Designing a minibinder against shikimate kinase

The target was shikimate kinase from Chloroherpeton thalassium.

Target sequence: MKKPSLIFLTGFSTSGKSTIGPLLANSLGFEFIDIDKEIVDREQKSINEIFAEKGEPYFRELEYNVLSSISQSEDLVVALGGGTLENDKCFEFIRKAGTLVYLKSDVATLARRLSHKEDRPLMKGENGEKLSIEDISDRVEKLLAKREPRYSAAEILALTDKTPLGVTIENLTRQIERHIRANCKTN

Starting minibinder sequence: DEELEREALEEYREARLFFAEKIKEAWREYVSGGRTEEGLREFRRYVKLYPDIFDREVKAALKRLQ

All structures and outcomes here were computed rather than measured, with each effect judged by comparing predicted interfaces.

The first mutant changed the binder's arginine 45 to leucine and leucine 49 to glutamine, and was predicted to weaken binding relative to the starting design, which remained the reference. Both positions lay in the second helix. Neither design had a reliable placement on the target, so contacts could not explain the difference.

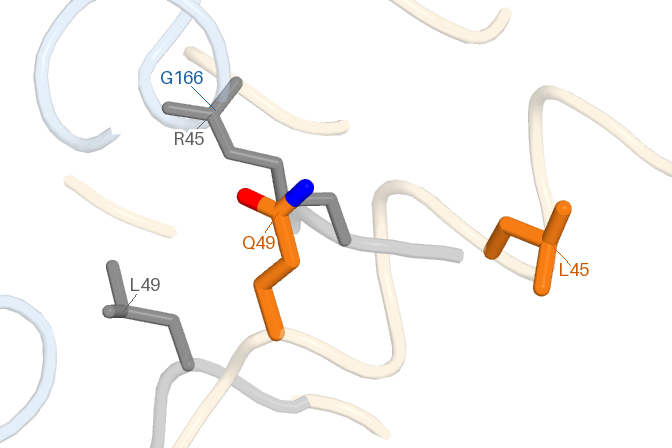
Leucine 49 to glutamine and arginine 45 to leucine near target Gly166, with old side chains gray, new ones orange and target residues blue. Throughout, dashed lines are the polar contacts of just the one model drawn; only those that persist from model to model count as bonds in the text.

Changing aspartate 1 to serine, lysine 22 to methionine and leucine 65 to alanine gave a poorer predicted binder. These substitutions spanned the opening loop and both helices, and the binding position stayed uncertain.

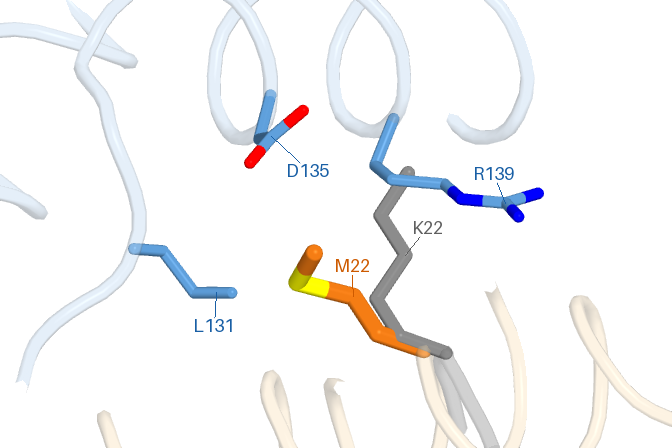
Lysine 22 to methionine, with target Leu131, Asp135 and Arg139.

Aspartate 1 to threonine, lysine 22 to tyrosine and arginine 45 to histidine were together predicted to diminish binding. Three charged side chains were replaced, but no dependable interface emerged.

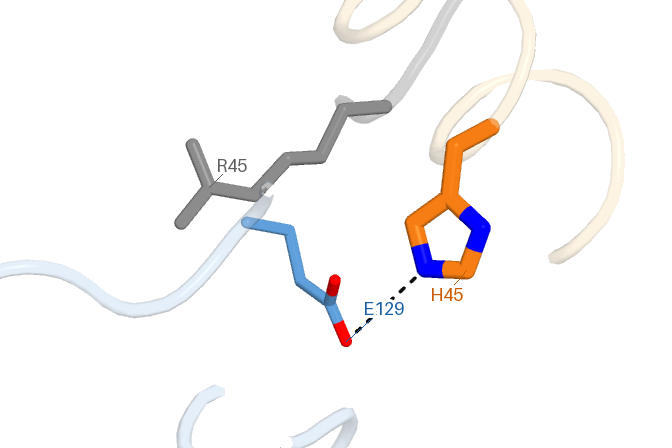
Arginine 45 to histidine, with target Glu129.

A mutant combining aspartate 1 to serine, tyrosine 12 to phenylalanine and tyrosine 46 to histidine was predicted to be damaging. It altered an aromatic residue in each helix and still lacked a settled placement.

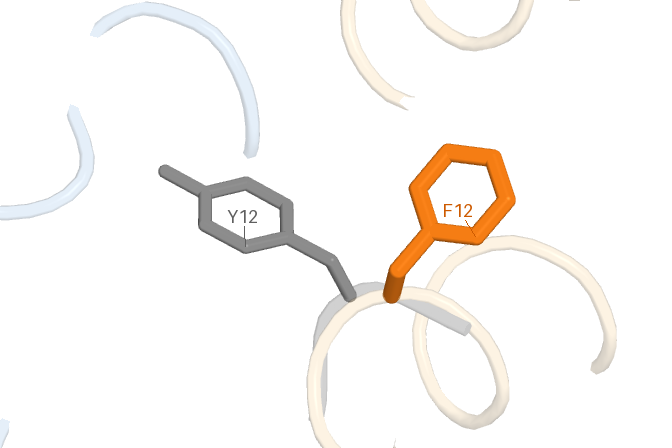
Tyrosine 12 to phenylalanine, with no target residue near enough to draw.

In the first helix, leucine 4 to methionine, alanine 15 to arginine and phenylalanine 18 to glutamine were predicted to weaken binding. The helix became more polar, with no trustworthy contacts to interpret.

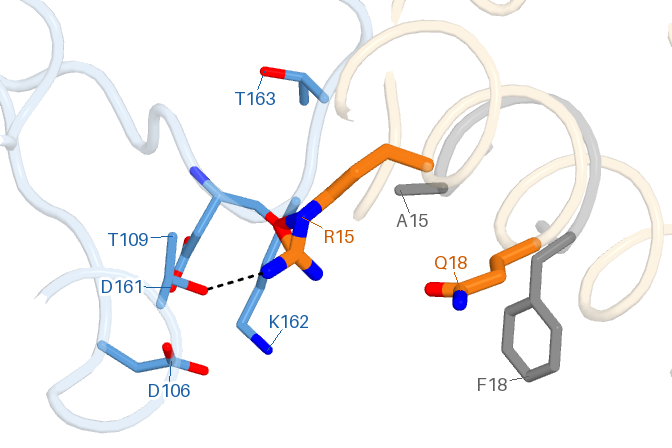
Alanine 15 to arginine and phenylalanine 18 to glutamine, with target Asp106, Thr109, Asp161, Lys162 and Thr163.

Leucine 4 to histidine with arginine 45 to glutamine made a poorer predicted binder. Its position on the target was also unresolved, leaving the cause unknown.

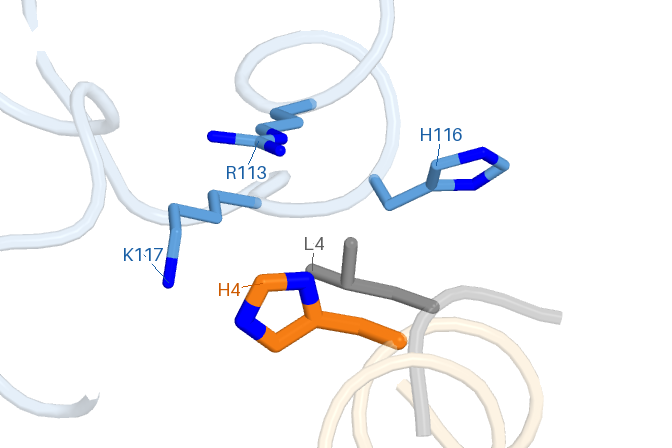
Leucine 4 to histidine, with target Arg113, His116 and Lys117.

Glutamate 3 to glutamine, arginine 45 to proline and leucine 49 to phenylalanine were predicted to diminish binding. Proline lacks the backbone hydrogen that helices rely on and may have disturbed the second helix, though there was no reliable complex to examine.

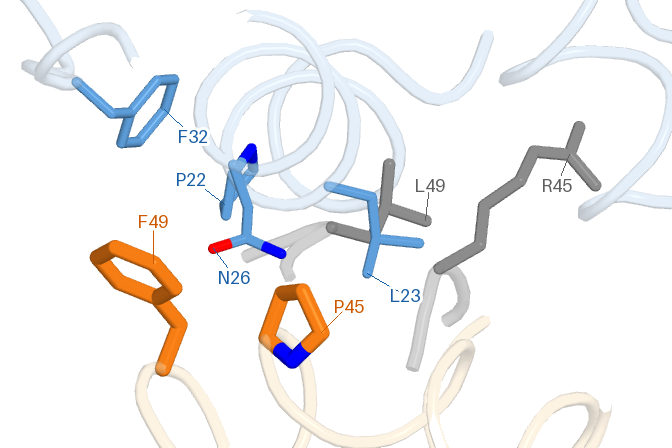
Leucine 49 to phenylalanine and arginine 45 to proline, with target Pro22, Leu23, Asn26 and Phe32.

Phenylalanine 18 to tyrosine with proline 51 to leucine was predicted to boost binding greatly, and this mutant became the reference. The binder now had a well-defined placement. Its Tyr18 rested against the target's Gly166, Val167 and Glu170, and hydrogen-bonded to that glutamate. Leu51 made no consistent target contact, but removing a proline plausibly steadied the second helix. Either substitution, or both, could have been responsible.

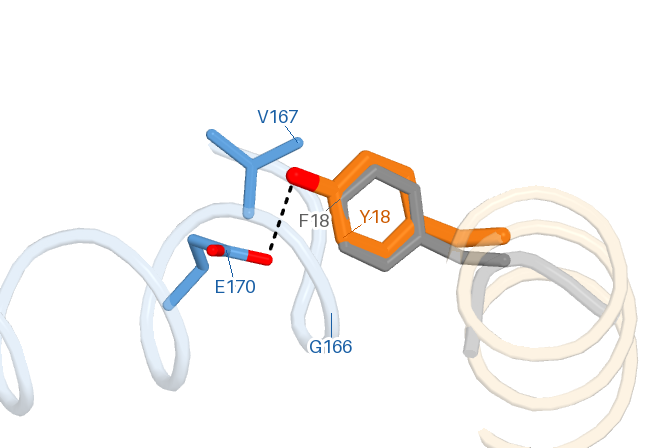
Phenylalanine 18 to tyrosine, with target Gly166, Val167 and Glu170.

Aspartate 1 to serine, lysine 48 to arginine and alanine 60 to leucine were predicted to strengthen binding, and all three were carried into the new reference. Lys48 had simply leaned on the target's Asn26, whereas Arg48 hydrogen-bonded to that residue and to the backbone of Asn26 and Ser27. Arginine's broad, donor-rich tip suits backbone carbonyls, making this a plausible but unisolated source of the gain. Ser1 still touched the target's His116 but lacked aspartate's hydrogen bond, and position 60 had no lasting contact before or after.

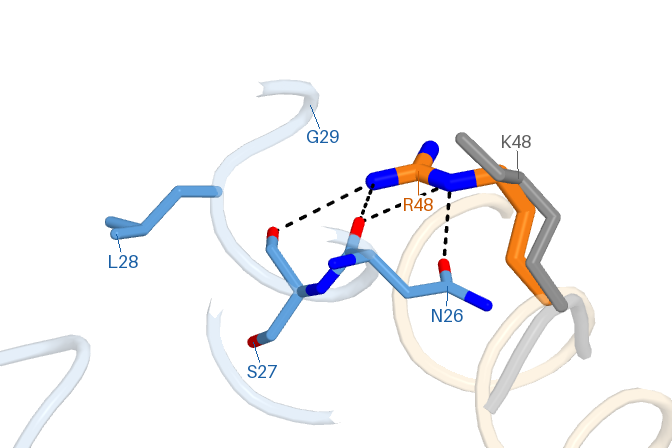
Lysine 48 to arginine, with target Asn26, Ser27, Leu28 and Gly29.

Tyrosine 18 to phenylalanine with lysine 22 to methionine was predicted to be tolerated, with little net change, so the reference stayed. Phe18 kept the ring contacts but lost the hydrogen bond to the target's Glu170, and Met22 gave up a salt bridge to the same residue. The binder's Arg45 switched its salt bridge from Glu177 to Glu170, perhaps compensating. The hydroxyl of Tyr18 thus seemed dispensable here, hinting that proline removal had mattered in the earlier gain.

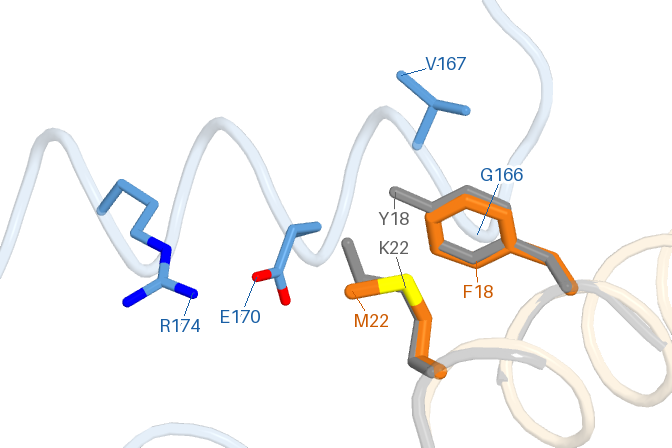
Tyrosine 18 to phenylalanine and lysine 22 to methionine, with target Gly166, Val167, Glu170 and Arg174.

Tyrosine 12 to phenylalanine, alanine 15 to lysine and arginine 56 to threonine produced a far poorer predicted binder. Tyr12 and Ala15 had lain against the target's Leu165, and Arg56 against its Leu23, but the mutant could no longer be placed reliably. A long, charged lysine may have fitted badly where a small alanine met a hydrophobic surface.

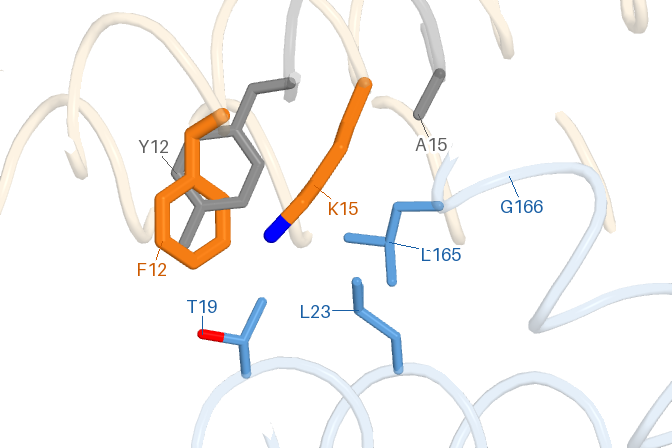
Alanine 15 to lysine and tyrosine 12 to phenylalanine, with target Thr19, Leu23, Leu165 and Gly166.

Arginine 45 to histidine with arginine 56 to valine was predicted to weaken binding sharply. His45 still touched the target's Ser27 but lost the hydrogen bond to its backbone and the salt bridge to Glu177. Val56 no longer held contact with Leu23, and the binder's unchanged Arg48 lost its hydrogen bonds too. The shorter side chains apparently could not hold the second helix in the same way.

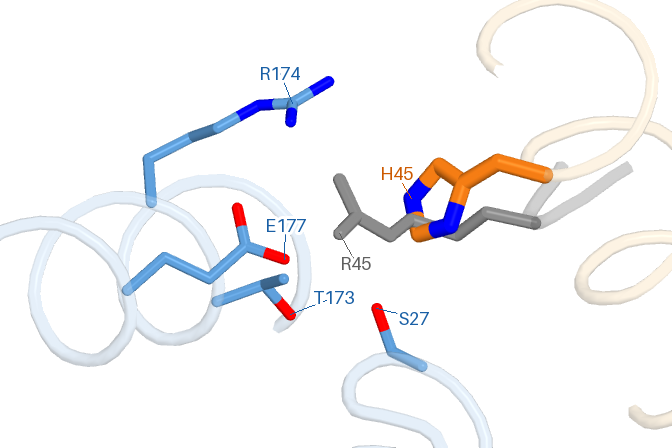
Arginine 45 to histidine, with target Ser27, Thr173, Arg174 and Glu177.

Together, arginine 45 to glutamate, tyrosine 46 to phenylalanine and arginine 48 to serine were predicted to be damaging. Glu45 put a negative charge beside the target's Glu177, probably turning attraction into repulsion. Phe46 lost the hydrogen bond to Glu170 and only grazed it. Ser48 still bonded to Asn26, but no longer to the target backbone.

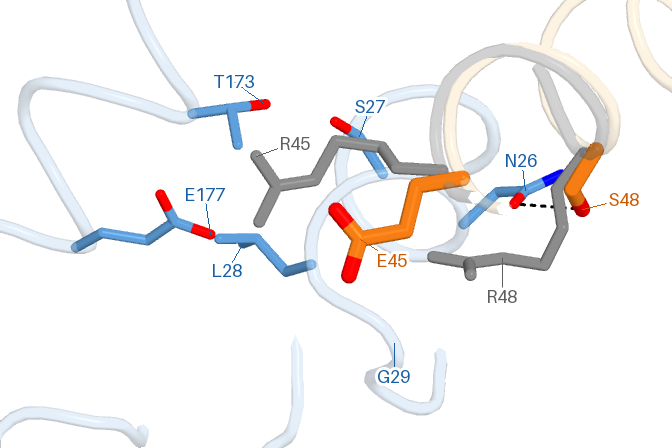
Arginine 45 to glutamate and arginine 48 to serine, with target Asn26, Ser27, Leu28, Gly29, Thr173 and Glu177.

The mutant with tyrosine 18 to arginine, arginine 48 to lysine and isoleucine 53 to alanine was predicted to diminish binding severely. It had no dependable placement. Likely contributors were the loss of the ring over the target's Gly166 and Val167, of arginine's bonds around Asn26, and of isoleucine's hydrophobic bulk against Leu23.

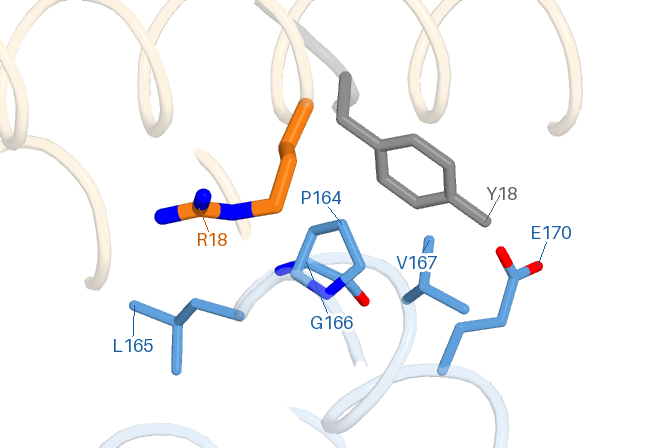
Tyrosine 18 to arginine, with target Pro164, Leu165, Gly166, Val167 and Glu170.

Glutamate 7 to alanine, arginine 45 to threonine and arginine 48 to glutamate gave a much poorer predicted binder. Ala7 lost the salt bridge to the target's Arg112, and Thr45 lost the one to Glu177, merely resting on Ser27. Glu48, unable to donate hydrogen bonds to backbone carbonyls, only brushed Asn26. The binder's Glu11 also parted from Arg113, so charge pairing suffered on both helices.

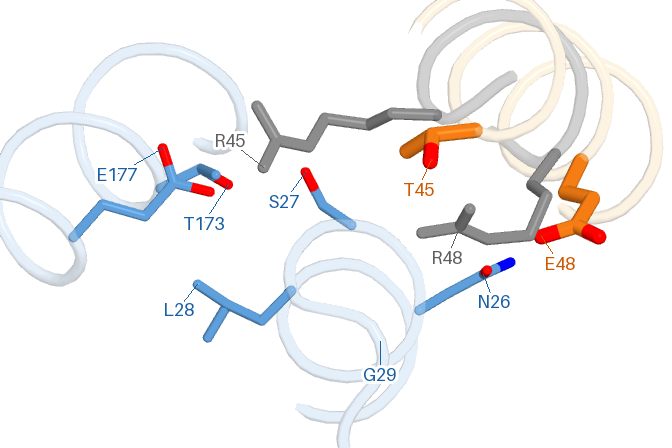
Arginine 45 to threonine and arginine 48 to glutamate, with target Asn26, Ser27, Leu28, Gly29, Thr173 and Glu177.

Tyrosine 12 to methionine, arginine 48 to glutamine and aspartate 52 to asparagine were predicted to weaken binding. Met12 preserved the contact with the target's Leu165. However, Gln48 scarcely reached Asn26, and Asn52 stayed against Leu23 and Asn26 without aspartate's hydrogen bond to the latter. The thinner bonding around Asn26 probably contributed, as may the loss of the salt bridge from binder Glu11 to Arg113.

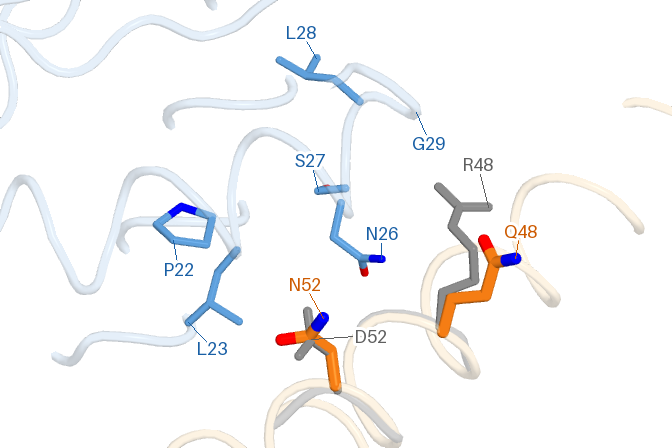
Aspartate 52 to asparagine and arginine 48 to glutamine, with target Pro22, Leu23, Asn26, Ser27, Leu28 and Gly29.

Changing serine 1 to tyrosine, leucine 4 to glutamate and glutamate 42 to tyrosine was predicted to be damaging. Leu4 had nestled among the target's Arg113, His116 and Lys117, while Glu4 touched only His116. Despite its positive charges, this patch seemed to suit a hydrophobic residue lying along its long side chains. Tyr1 hardly met His116, and Tyr42 lost a marginal contact with Arg174.

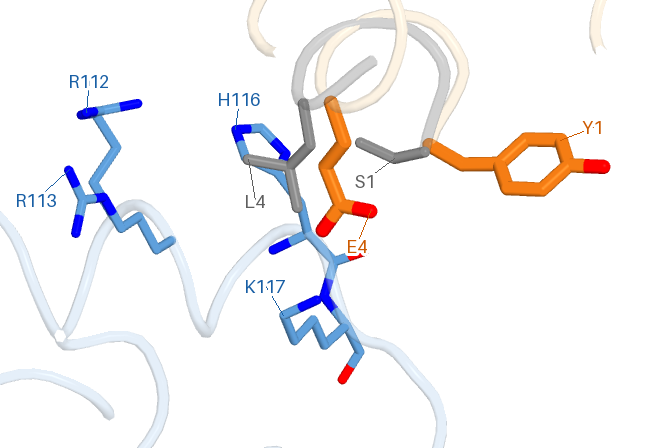
Leucine 4 to glutamate and serine 1 to tyrosine, with target Arg112, Arg113, His116 and Lys117.

Leucine 4 to glutamine, tyrosine 12 to aspartate and arginine 45 to tyrosine were predicted to diminish binding greatly. Gln4 likewise kept only the target's His116, and the short, charged Asp12 made little contact with hydrophobic Leu165. Tyr45 hydrogen-bonded to Ser27 but could not replace the salt bridge to Glu177. The binder's Ser1, Glu3 and Glu11 also lost contacts with His116 or Arg113, suggesting that the first helix had loosened.

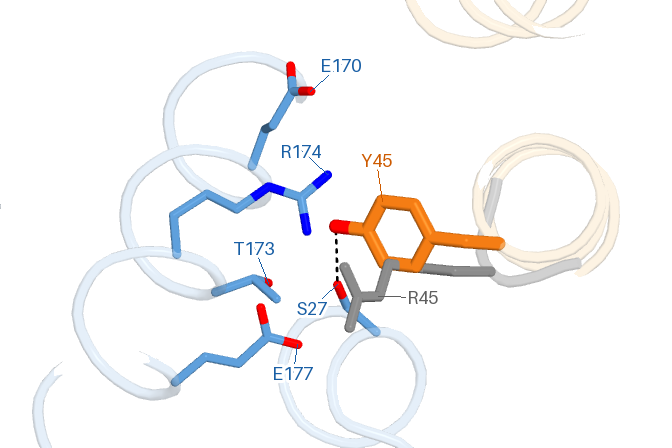
Arginine 45 to tyrosine, with target Ser27, Glu170, Thr173, Arg174 and Glu177.

The best design was therefore the reference carrying Ser1, Tyr18, Arg48, Leu51 and Leu60, a far better predicted binder than the start.

Its sequence: SEELEREALEEYREARLYFAEKIKEAWREYVSGGRTEEGLREFRRYVRLYLDIFDREVKLALKRLQ

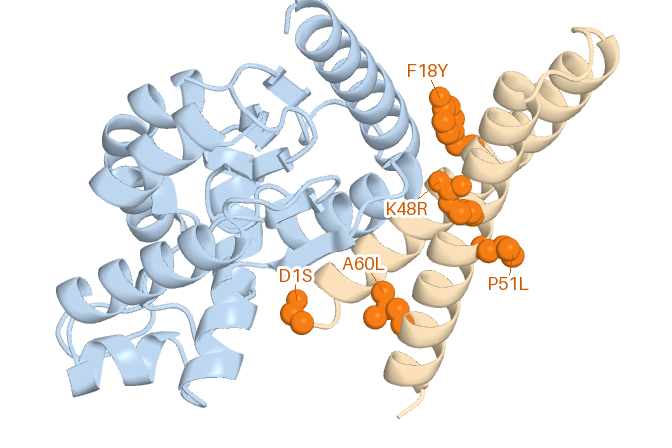
The whole final complex, with the target pale blue, the binder pale orange and side chains that differ from the start as orange spheres.

The predictions favored a binder that met this target with both helices, though most mutants combined substitutions, so individual roles remain inferences. On the first helix, they favored leucine at 4 against the target's Arg113, His116 and Lys117, and glutamates at 7 and 11 opposite Arg112 and Arg113. The target's hydrophobic stretch from Leu165 to Ile169 took tyrosine at 12, a small alanine at 15 and aromatic rings at 18 and 19, with either tyrosine or phenylalanine workable at 18.

On the second helix, the predictions favored arginine at 45 to reach the target's Ser27 and a nearby glutamate, and arginine at 48 to bond with the backbone of Asn26 and Ser27. Tyr46 and Asp52 supplied hydrogen bonds to Glu170 and Asn26, while Leu49, Ile53 and Arg56 covered the surface around Ile169 and Leu23. The predictions argued against proline within this helix, shorter or acidic residues at 45 and 48, polar replacements for Leu4, and charged side chains at 12, 15 or 18.